# Fitting a helical minibinder to an HPt domain

A surface that mixes oily and charged side chains sets a binder two tasks at once. It must cover the nonpolar groups closely enough to displace water, and it must leave the neighboring charges with either a partner or access to solvent. The site considered here, on an HPt domain-containing protein from Paracoccaceae, is such a surface, formed mostly by helices and ending in a short tail.

Target sequence: MAAITRLEPSESIAVDCSAVATLFRTHGSLLAEDVLMGHVEQITDRIAALDAAIGTPGCAPIAETARMLSGLATEIGLTSLAHTLTAVAQAETAGNHAAVPALWNRVKRIGDLSLVRLWDMPQLRM

Starting binder, 71 residues: MREKTERERERERERERVYDEIEPILDPPNQQRLRRLRRAAGSEEASSMRYLADELFLAMMARRARRAALA

Co-folded model of the target and the binder:
């Protein structure tokens, strides 16, 4: 009940610091940085492409892409973004087309907040 | 931005100093990315995911350049 009626991911921690730390510990700084930025680039490019497509009539289904992006987000600790992308995919798959626009706006807002949070990670600090 | 703190302004000045240091050593595509990012600073575009991703990328390049200089 409370979790459904409250938007928690947009204001709280959008990044799993443990996942980021594990990435850097496992691969070392250079490879972990490359993996992280490659995922960020793909997420950013694909979200922009989906945003352009969603407003058009006859838009192809987006659930497969949203699930793929959710996986990329999870791997680099962007758990709030990953959960919201999964919710978009679930809504589309269920035929709940009325829910998709609002969930998509959340994806964009949470994406911005997630990247701001990555700035504060000690592994990325200048 | 109306709500900027002094802490945020200091962070921006530090980024500009770093960008000045790394610009000459970036390859041409990344010099272009840096110029695009600096032109967008302070605009509504500065809060977009693309702008934030570019900032993260350049911060990482700056870290690598500083580590290489210290080695």
């Amino acid at each position: 009940m409370a979790a459904i009626t409250r938007l928690e991911p947009s204001e709280s921690i959008a990044v799993d610091c443990s996942a980021v730390a594990t990435l850097f510990r496992t691969h070392g700084s250079l490879l972990a940085e490359d993996v992280l930025m490659g995922h960020v680039e793909q997420i950013t490019d694909r979200i922009a492409a989906l945003d352009a497509a969603i407003g058009t009539p006859g838009c192809a289904p987006i659930a497969e892409t949203a699930r793929m992006l959710s996986g990329l987000a999870t791997e680099i600790g962007l758990t709030s973004l990953a959960h919201t992308l999964t919710a978009v995919a679930q809504a589309e798959t269920a035929g709940n087309h009325a829910a998709v626009p609002a969930l998509w706006n959340r994806v964009k807002r949470i994406g911005d907040l997630s990247l701001v949070r990555l700035w504060d990670m000690p592994q990325l600090r200048m | 931005m109306r709500e900027k703190t002094e802490r945020e302004r200091e962070r921006e000045r530090e980024r500009e100093r770093v960008y000045d240091e790394i610009e000459p050593i970036l390859d041409p595509p990344n010099q272009q990315r840096l110029r695009r990012l600096r032109r967008a600073a302070g605009s509504e575009e500065a809060s977009s995911m693309r702008y934030l991703a570019d900032e993260l990328f350049l911060a990482m390049m700056a870290r690598r350049a500083r580590r290489a200089a210290l080695a």

All structures and binding outcomes described here come from computation, not measurement.

At the outset, the binder's helix 3 lies across the target's M37, T44, L115 and W119, with arginines reaching the target's acidic E33, D34 and D45. Helix 1 meets the target near W119, D120 and M126. Each candidate carries one or two replacements in the binder and is compared with the working design, the best so far. Replacements are carried forward only when the candidate is predicted to improve on it.

## Helix 3 and the target's acidic border

Carrying R63K, the binder is predicted to bind about as well as the working design. Near the end of helix 3, R63 forms a salt bridge with the target's E33, hydrogen bonds to the backbone of its Q123 and R125, and rests against its L124, R125 and M126. Lysine keeps the salt bridge and the M126 contact but gives up the rest. Those additional arginine contacts appear to add little net benefit, and R63 stays for now.

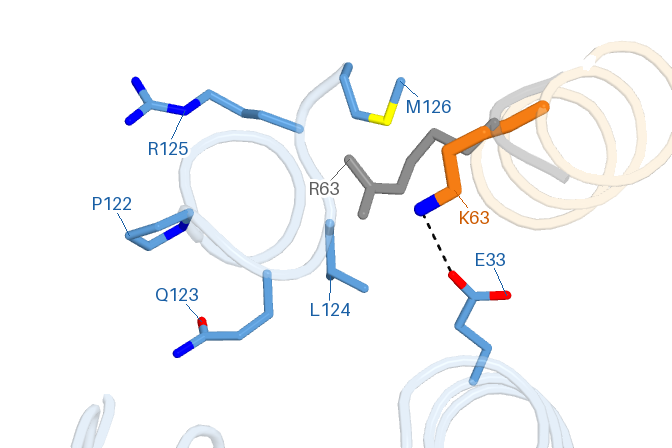
R63K near the target's E33 and P122 through M126, with the old side chain in gray, the new one in orange and target residues in blue. These views use one predicted model apiece and draw its polar contacts as dashes; the discussion ignores those that don't recur across predictions.

For the binder carrying Y19I and R64V, association is predicted to be disfavored relative to the working design. Y19, in helix 1, has no consistent target contact. R64, in helix 3, pairs with the target's E33 and D34 and both touches L30 and hydrogen bonds to its backbone. Valine's side chain can supply neither the charge nor the hydrogen bond, making it the likelier cause. However, the candidate cannot be placed reliably on the target, and Y19I could also disturb the binder's fold.

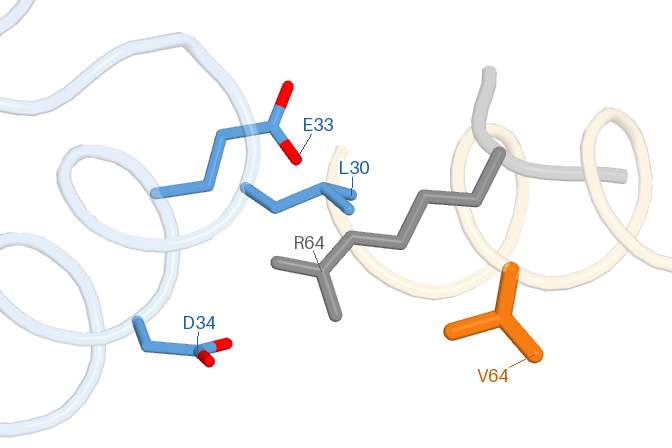
R64V beside the target's L30, E33 and D34.

Put simply, L52T and L56I together make the binder stick more tightly in the prediction. Both sit in the middle of helix 3. T52 keeps leucine's contacts with the target's L115 and V116 but no longer presses on D112. I56 stays against the target's L115, L118 and W119, exchanging M37 for L124, while the binder's M61 picks up M37 and its F57 reaches the target's E41. The differently branched side chains may let the helix settle more snugly, though neither replacement can be credited alone. Both enter the working design.

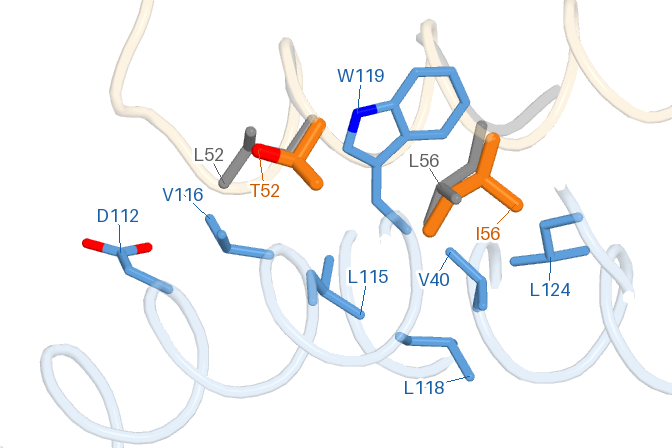
L52T and L56I among the target's V40, D112, L115, V116, L118, W119 and L124.

Against the working design, the R50S candidate loses on predicted affinity. R50, early in helix 3, lies along the target's T44 and forms a salt bridge with its D45. Serine is short and neutral, so it is unlikely to serve either role. No dependable bound arrangement emerges, which leaves the loss of these contacts as a reasonable but unconfirmed explanation.

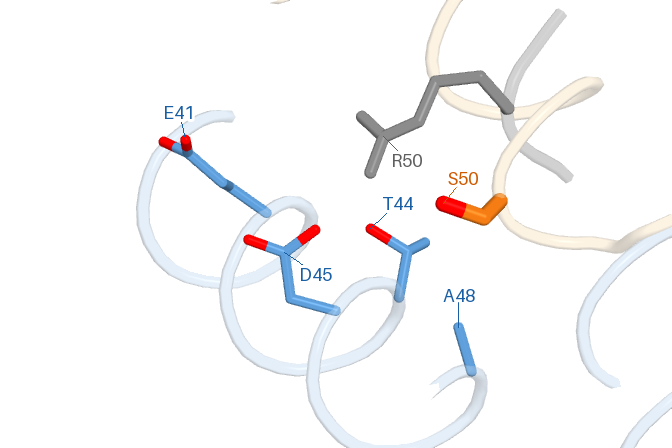
R50S near the target's E41, T44 and D45.

## Helix 1 and the surface around the target's W119

The next replacement is R7H, and the binder's predicted affinity rises sharply. Neither arginine nor histidine at this helix 1 position makes a lasting contact with the target. Elsewhere, the binder's V18 moves from the target's M126 onto W119, and R64 lies closer against the target's E33. Meanwhile F57 leaves the target's E41, and R63 loses its bond to the target's R125 backbone. An indirect effect on the placement of helix 1 is possible, but the contacts do not account for so large a gain. H7 joins the working design.

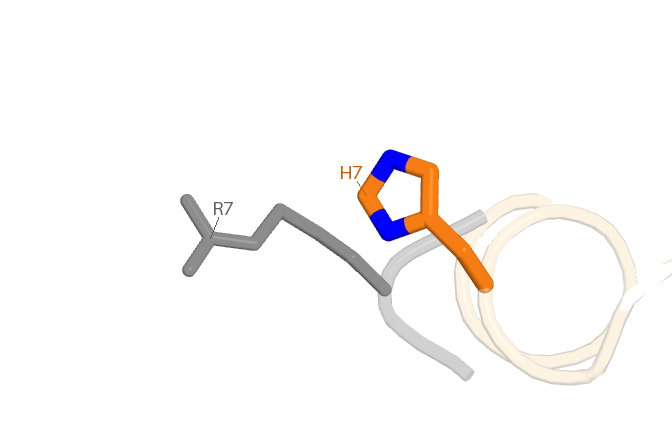
R7H, with no target residue near enough to be drawn.

Where I56V is made, predicted affinity slips. In helix 3, I56 touches the target's L115, L118, W119 and L124, whereas valine, one carbon smaller, reaches only W119. The binder's M49 also loses its backbone hydrogen bond to the target's D112, although T52 gains a bond to that residue. The likely lesson is that this hydrophobic hollow needs a side chain large enough to fill it.

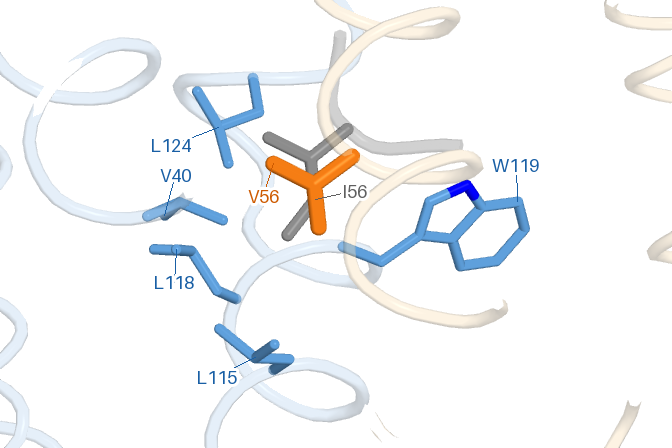
I56V facing the target's V40, L115, L118, W119 and L124.

Carrying R11K, the binder is expected to bind more weakly than the working design. Both residues form a salt bridge from helix 1 to the target's D120, but lysine also brings its positive charge close to the target's R125. A new contact between the binder's R15 and the target's W119 does not rescue the candidate. Repulsion may contribute, as may the loss of arginine's broad guanidinium group, which offers more ways to engage a carboxylate.

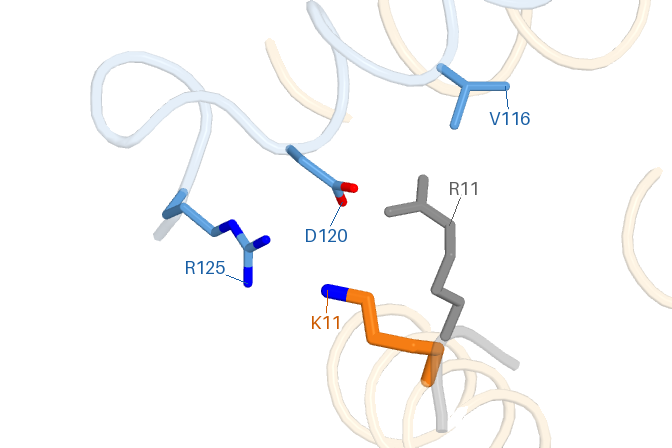
R11K near the target's V116, D120 and R125.

For the binder carrying V18A and E55P, association is strongly disfavored in the prediction. V18 in helix 1 and E55 in helix 3 both rest on the target's W119. Alanine offers that ring less surface, and proline, which lacks a backbone NH, tends to break a helix. Either could be harmful, and with no trustworthy model of the complex their shares cannot be separated.

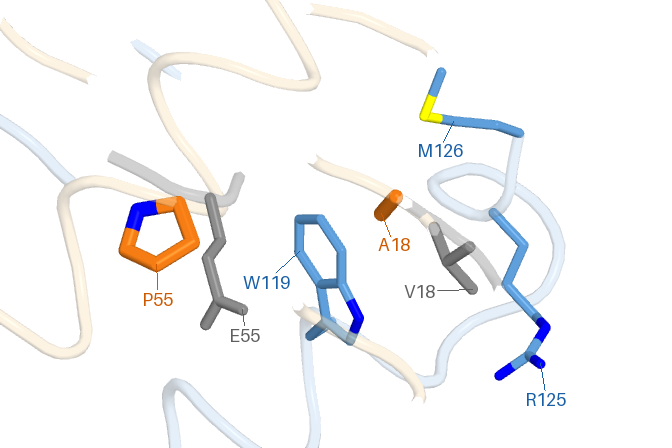
V18A and E55P around the target's W119, R125 and M126.

Put simply, V18S loosens the binder's predicted grip. Valine covers part of the target's W119 with a branched hydrocarbon, while the smaller, polar serine only grazes it. Because this replacement is made alone, it gives more direct evidence that position 18 benefits from nonpolar bulk against the indole ring.

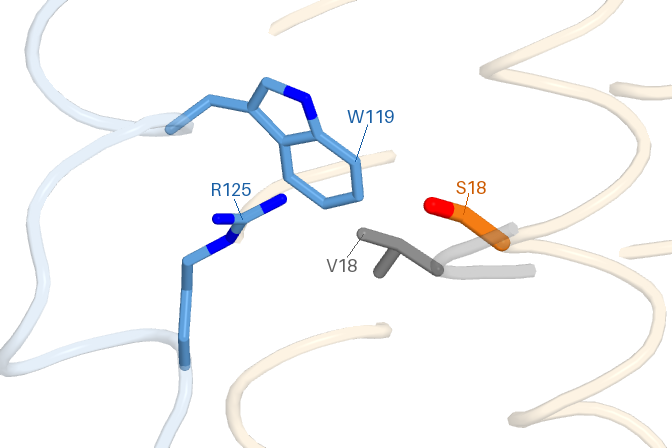
V18S beside the target's W119 and R125.

Against the working design, the E14D candidate roughly ties on predicted affinity. E14 reaches from helix 1 to form a salt bridge with the target's R125, and the shorter aspartate makes no regular contact. This ion pair probably contributes little, as is common where water competes for both charges. E14 is retained.

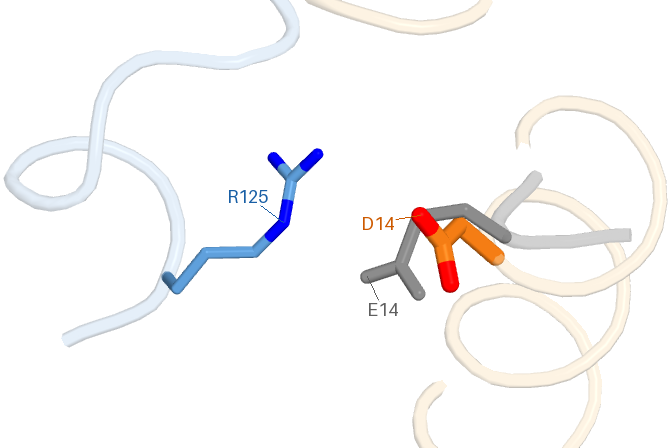
E14D near the target's R125.

## Helix 3 between the target's helices and tail

With M60L as the replacement, the binder's predicted affinity falls. Leucine touches the same target residues from helix 3 as methionine does: E33, M37 and L124. The differences lie elsewhere, as the binder's A62 and R63 gain contacts with the target's tail region while V18 and A59 lose W119. Branched leucine may be less adaptable than slender methionine, shifting the binder even though its own neighbors are unchanged.

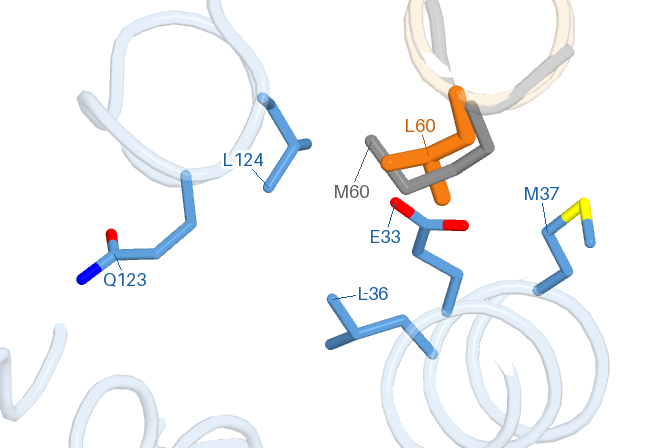
M60L among the target's E33, L36, M37, Q123 and L124.

Where R63Y is made, predicted affinity drops steeply. In the working design, R63 pairs with the target's E33, hydrogen bonds to its S29 and Q123 backbone, and touches its L124 and M126. Tyrosine hydrogen bonds to E33 and lies against the target's M37 and M126, but the whole binder adopts a different pose. The broad, rigid ring probably fits poorly in a space that accepts flexible arginine or lysine.

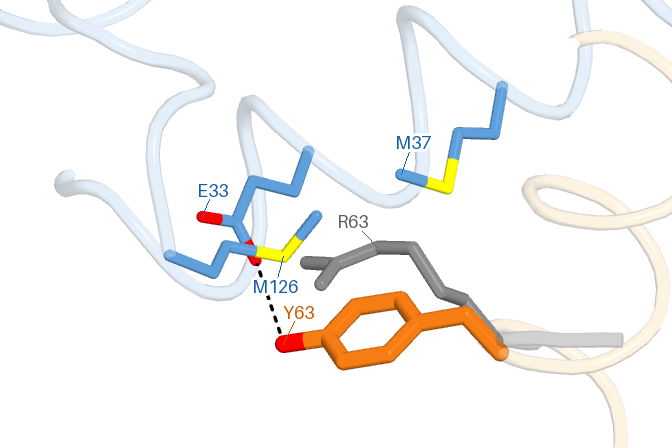
R63Y with the target's E33, M37 and M126.

Carrying S47D and I56V, the binder is predicted to bind far more weakly than the working design. Valine again reaches only W119 in the target's hollow, and the binder's V18 loses that ring. Position 47, in the loop before helix 3, skims the target's D112 as either serine or aspartate. Since I56V alone incurs a smaller penalty, S47D appears to add to it, perhaps by placing one carboxylate near another.

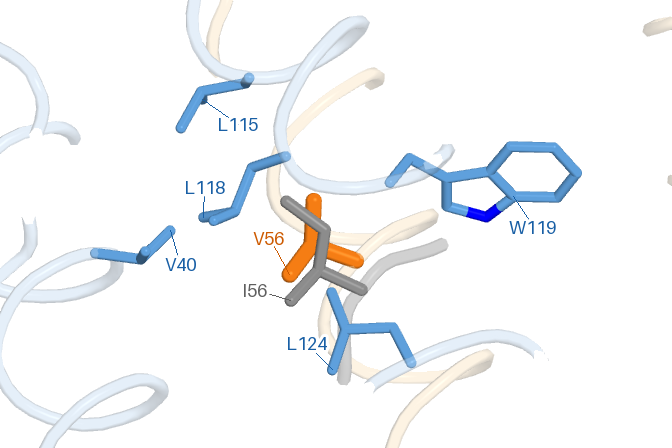
I56V beside the target's V40, L115, L118, W119 and L124.

For the binder carrying R2W and E55L, predicted association is much less favorable than for the working design. Position 2, at the binder's N-terminal end, makes no sustained target contact in either form, and L55 rests on the target's W119 just as glutamate does. The binder gains contacts, including I22 with the target's M126. It also loses the M49 backbone bond to the target's D112, a salt bridge from R50 to the target's E41, and the I56 contact with the target's L118. Helix 3 may be reseated, but neither replacement can be singled out.

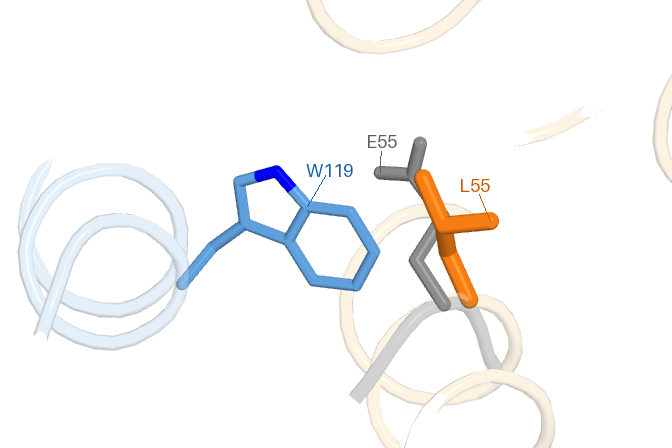
E55L against the target's W119.

Put simply, R63N tightens predicted binding. Asparagine trades the salt bridge with the target's E33 for a hydrogen bond and lets go of the target's S29 and L124. It keeps the bond to the target's Q123 backbone and adds one to the backbone of M126, while the binder's A59 moves from the target's W119 to L124. A compact amide seems able to link E33 and the tail without needing a positive charge. N63 is carried into the working design.

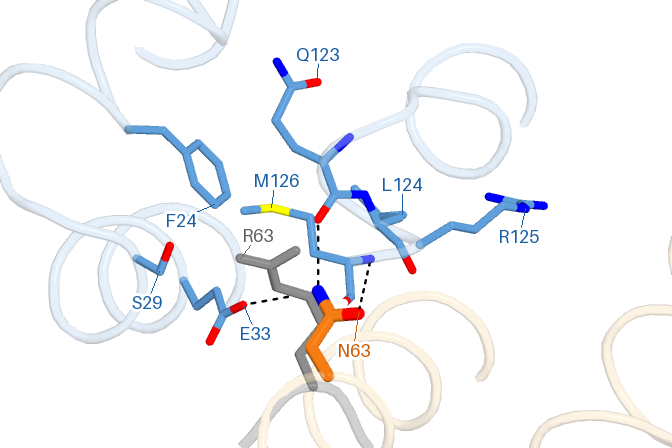
R63N near the target's S29, E33 and Q123 through M126.

## The hydrophobic face and its margins

Against the working design, the candidate with I56Q and N63Q loses heavily on predicted affinity. I56 now contacts the target's V40 as well as L115, L118, W119 and L124, so glutamine would put a polar amide in oily surroundings. At position 63, glutamine's extra methylene could misalign the hydrogen bonds to the target's E33, Q123 and M126. Both explanations are tentative, since the replacements come together and the candidate's placement is uncertain.

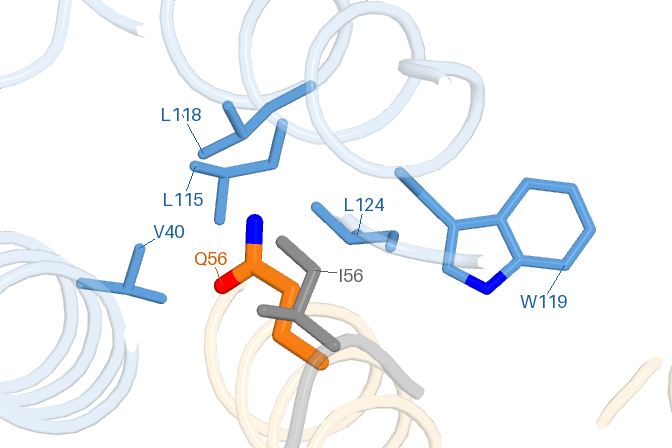
I56Q facing the target's V40, L115, L118, W119 and L124.

The replacement R11K is made again, now in the presence of N63, and predicted affinity falls sharply. Lysine keeps the salt bridge to the target's D120 but lacks the contact that R11 now makes with the target's V116. No close approach to the target's R125 appears this time, so repulsion cannot explain both lysine candidates. Arginine's shape and reach are the more consistent explanation, although the contacts change little for so large a loss.

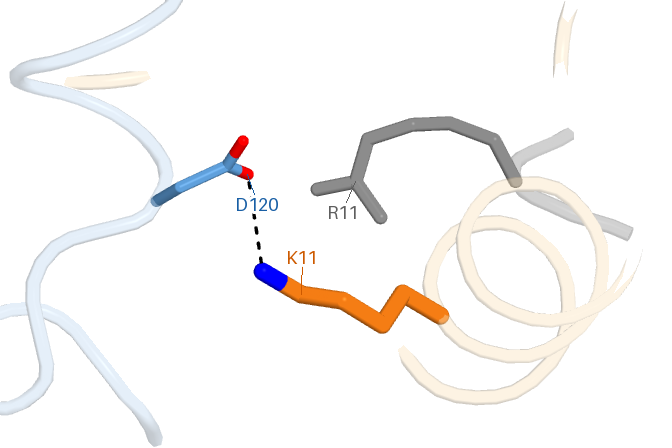
R11K beside the target's D120.

Where M60L is made in this same working design, predicted affinity declines markedly. M60 now lies against the target's L36 in addition to E33, M37 and L124. The leucine candidate has no well-defined bound position, so its contacts cannot be compared. Together with the earlier M60L result, this suggests that the space suits a long, unbranched side chain.

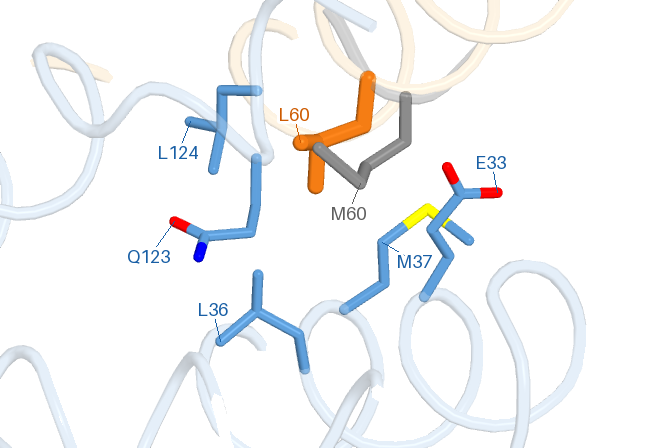
M60L near the target's E33, L36, M37, Q123 and L124.

Carrying M49I, the binder is expected to bind much more weakly than the working design. At the start of helix 3, M49 stretches across the target's T44, I47, G111, D112 and L115, and makes a backbone hydrogen bond with D112. Isoleucine retains only G111 and L115, and the hydrogen bond disappears. Its bulk sits close to the backbone, which probably keeps it from reaching as far into the site as methionine.

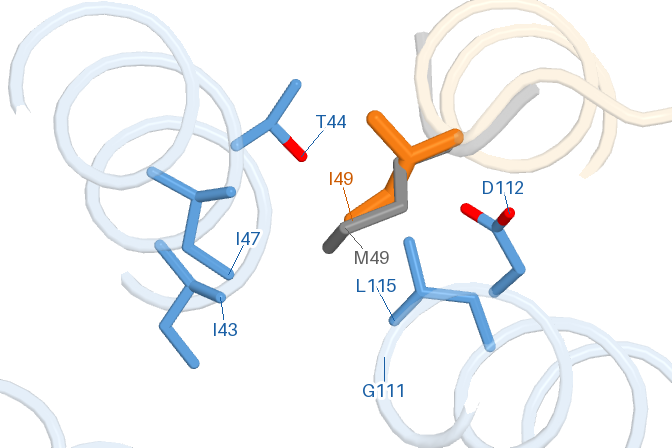
M49I among the target's I43, T44, I47, G111, D112 and L115.

## What the target asks of a binder

The best design carries R7H, L52T, L56I and R63N. It is predicted to bind far better than the starting binder, and its interface is modelled with confidence.

Final binder: MREKTEHERERERERERVYDEIEPILDPPNQQRLRRLRRAAGSEEASSMRYTADEIFLAMMANRARRAALA

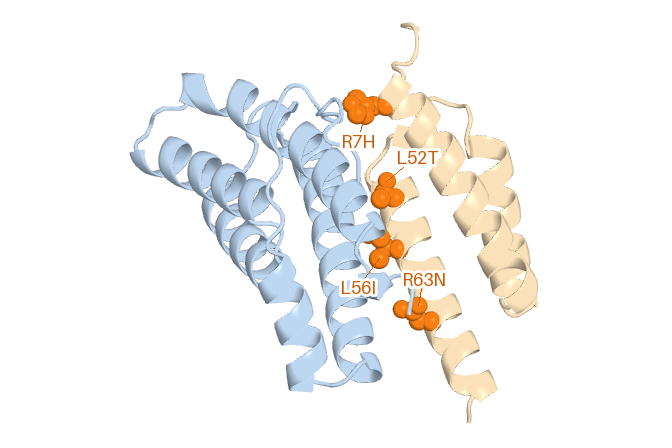
The final complex, with the target in pale blue, the binder in pale orange and side chains that differ from the start as orange spheres.

The predictions favor a hydrophobic stripe on helix 3 whose side chains match the target in shape. Binder positions 49 and 60 do best with flexible methionine, the first reaching toward the target's I47 and L115 and the second toward its L36, M37 and L124. Between them, isoleucine at 56, introduced together with threonine at 52, fills the hollow beside the target's L118 and W119. From helix 1, valine at 18 supplies further nonpolar cover for W119.

Around this core, the predictions favor arginine at binder position 11 for the target's D120 and at 50 for its E41 and D45. Arginine at 64, facing the target's E33 and D34, has support only from a paired replacement. Position 63 does best with a small amide that bonds to the target's E33 and tail backbone. Histidine is favored at 7 for reasons the contacts leave open, while the length of the acid at 14 seems to matter little.

The predictions argue against smaller side chains at binder positions 18, 50 and 56, branched substitutes for either methionine, lysine at 11 and tyrosine at 63. On evidence from paired replacements, they also counsel against a polar group at 56, proline within helix 3 and an acid at 47 near the target's D112.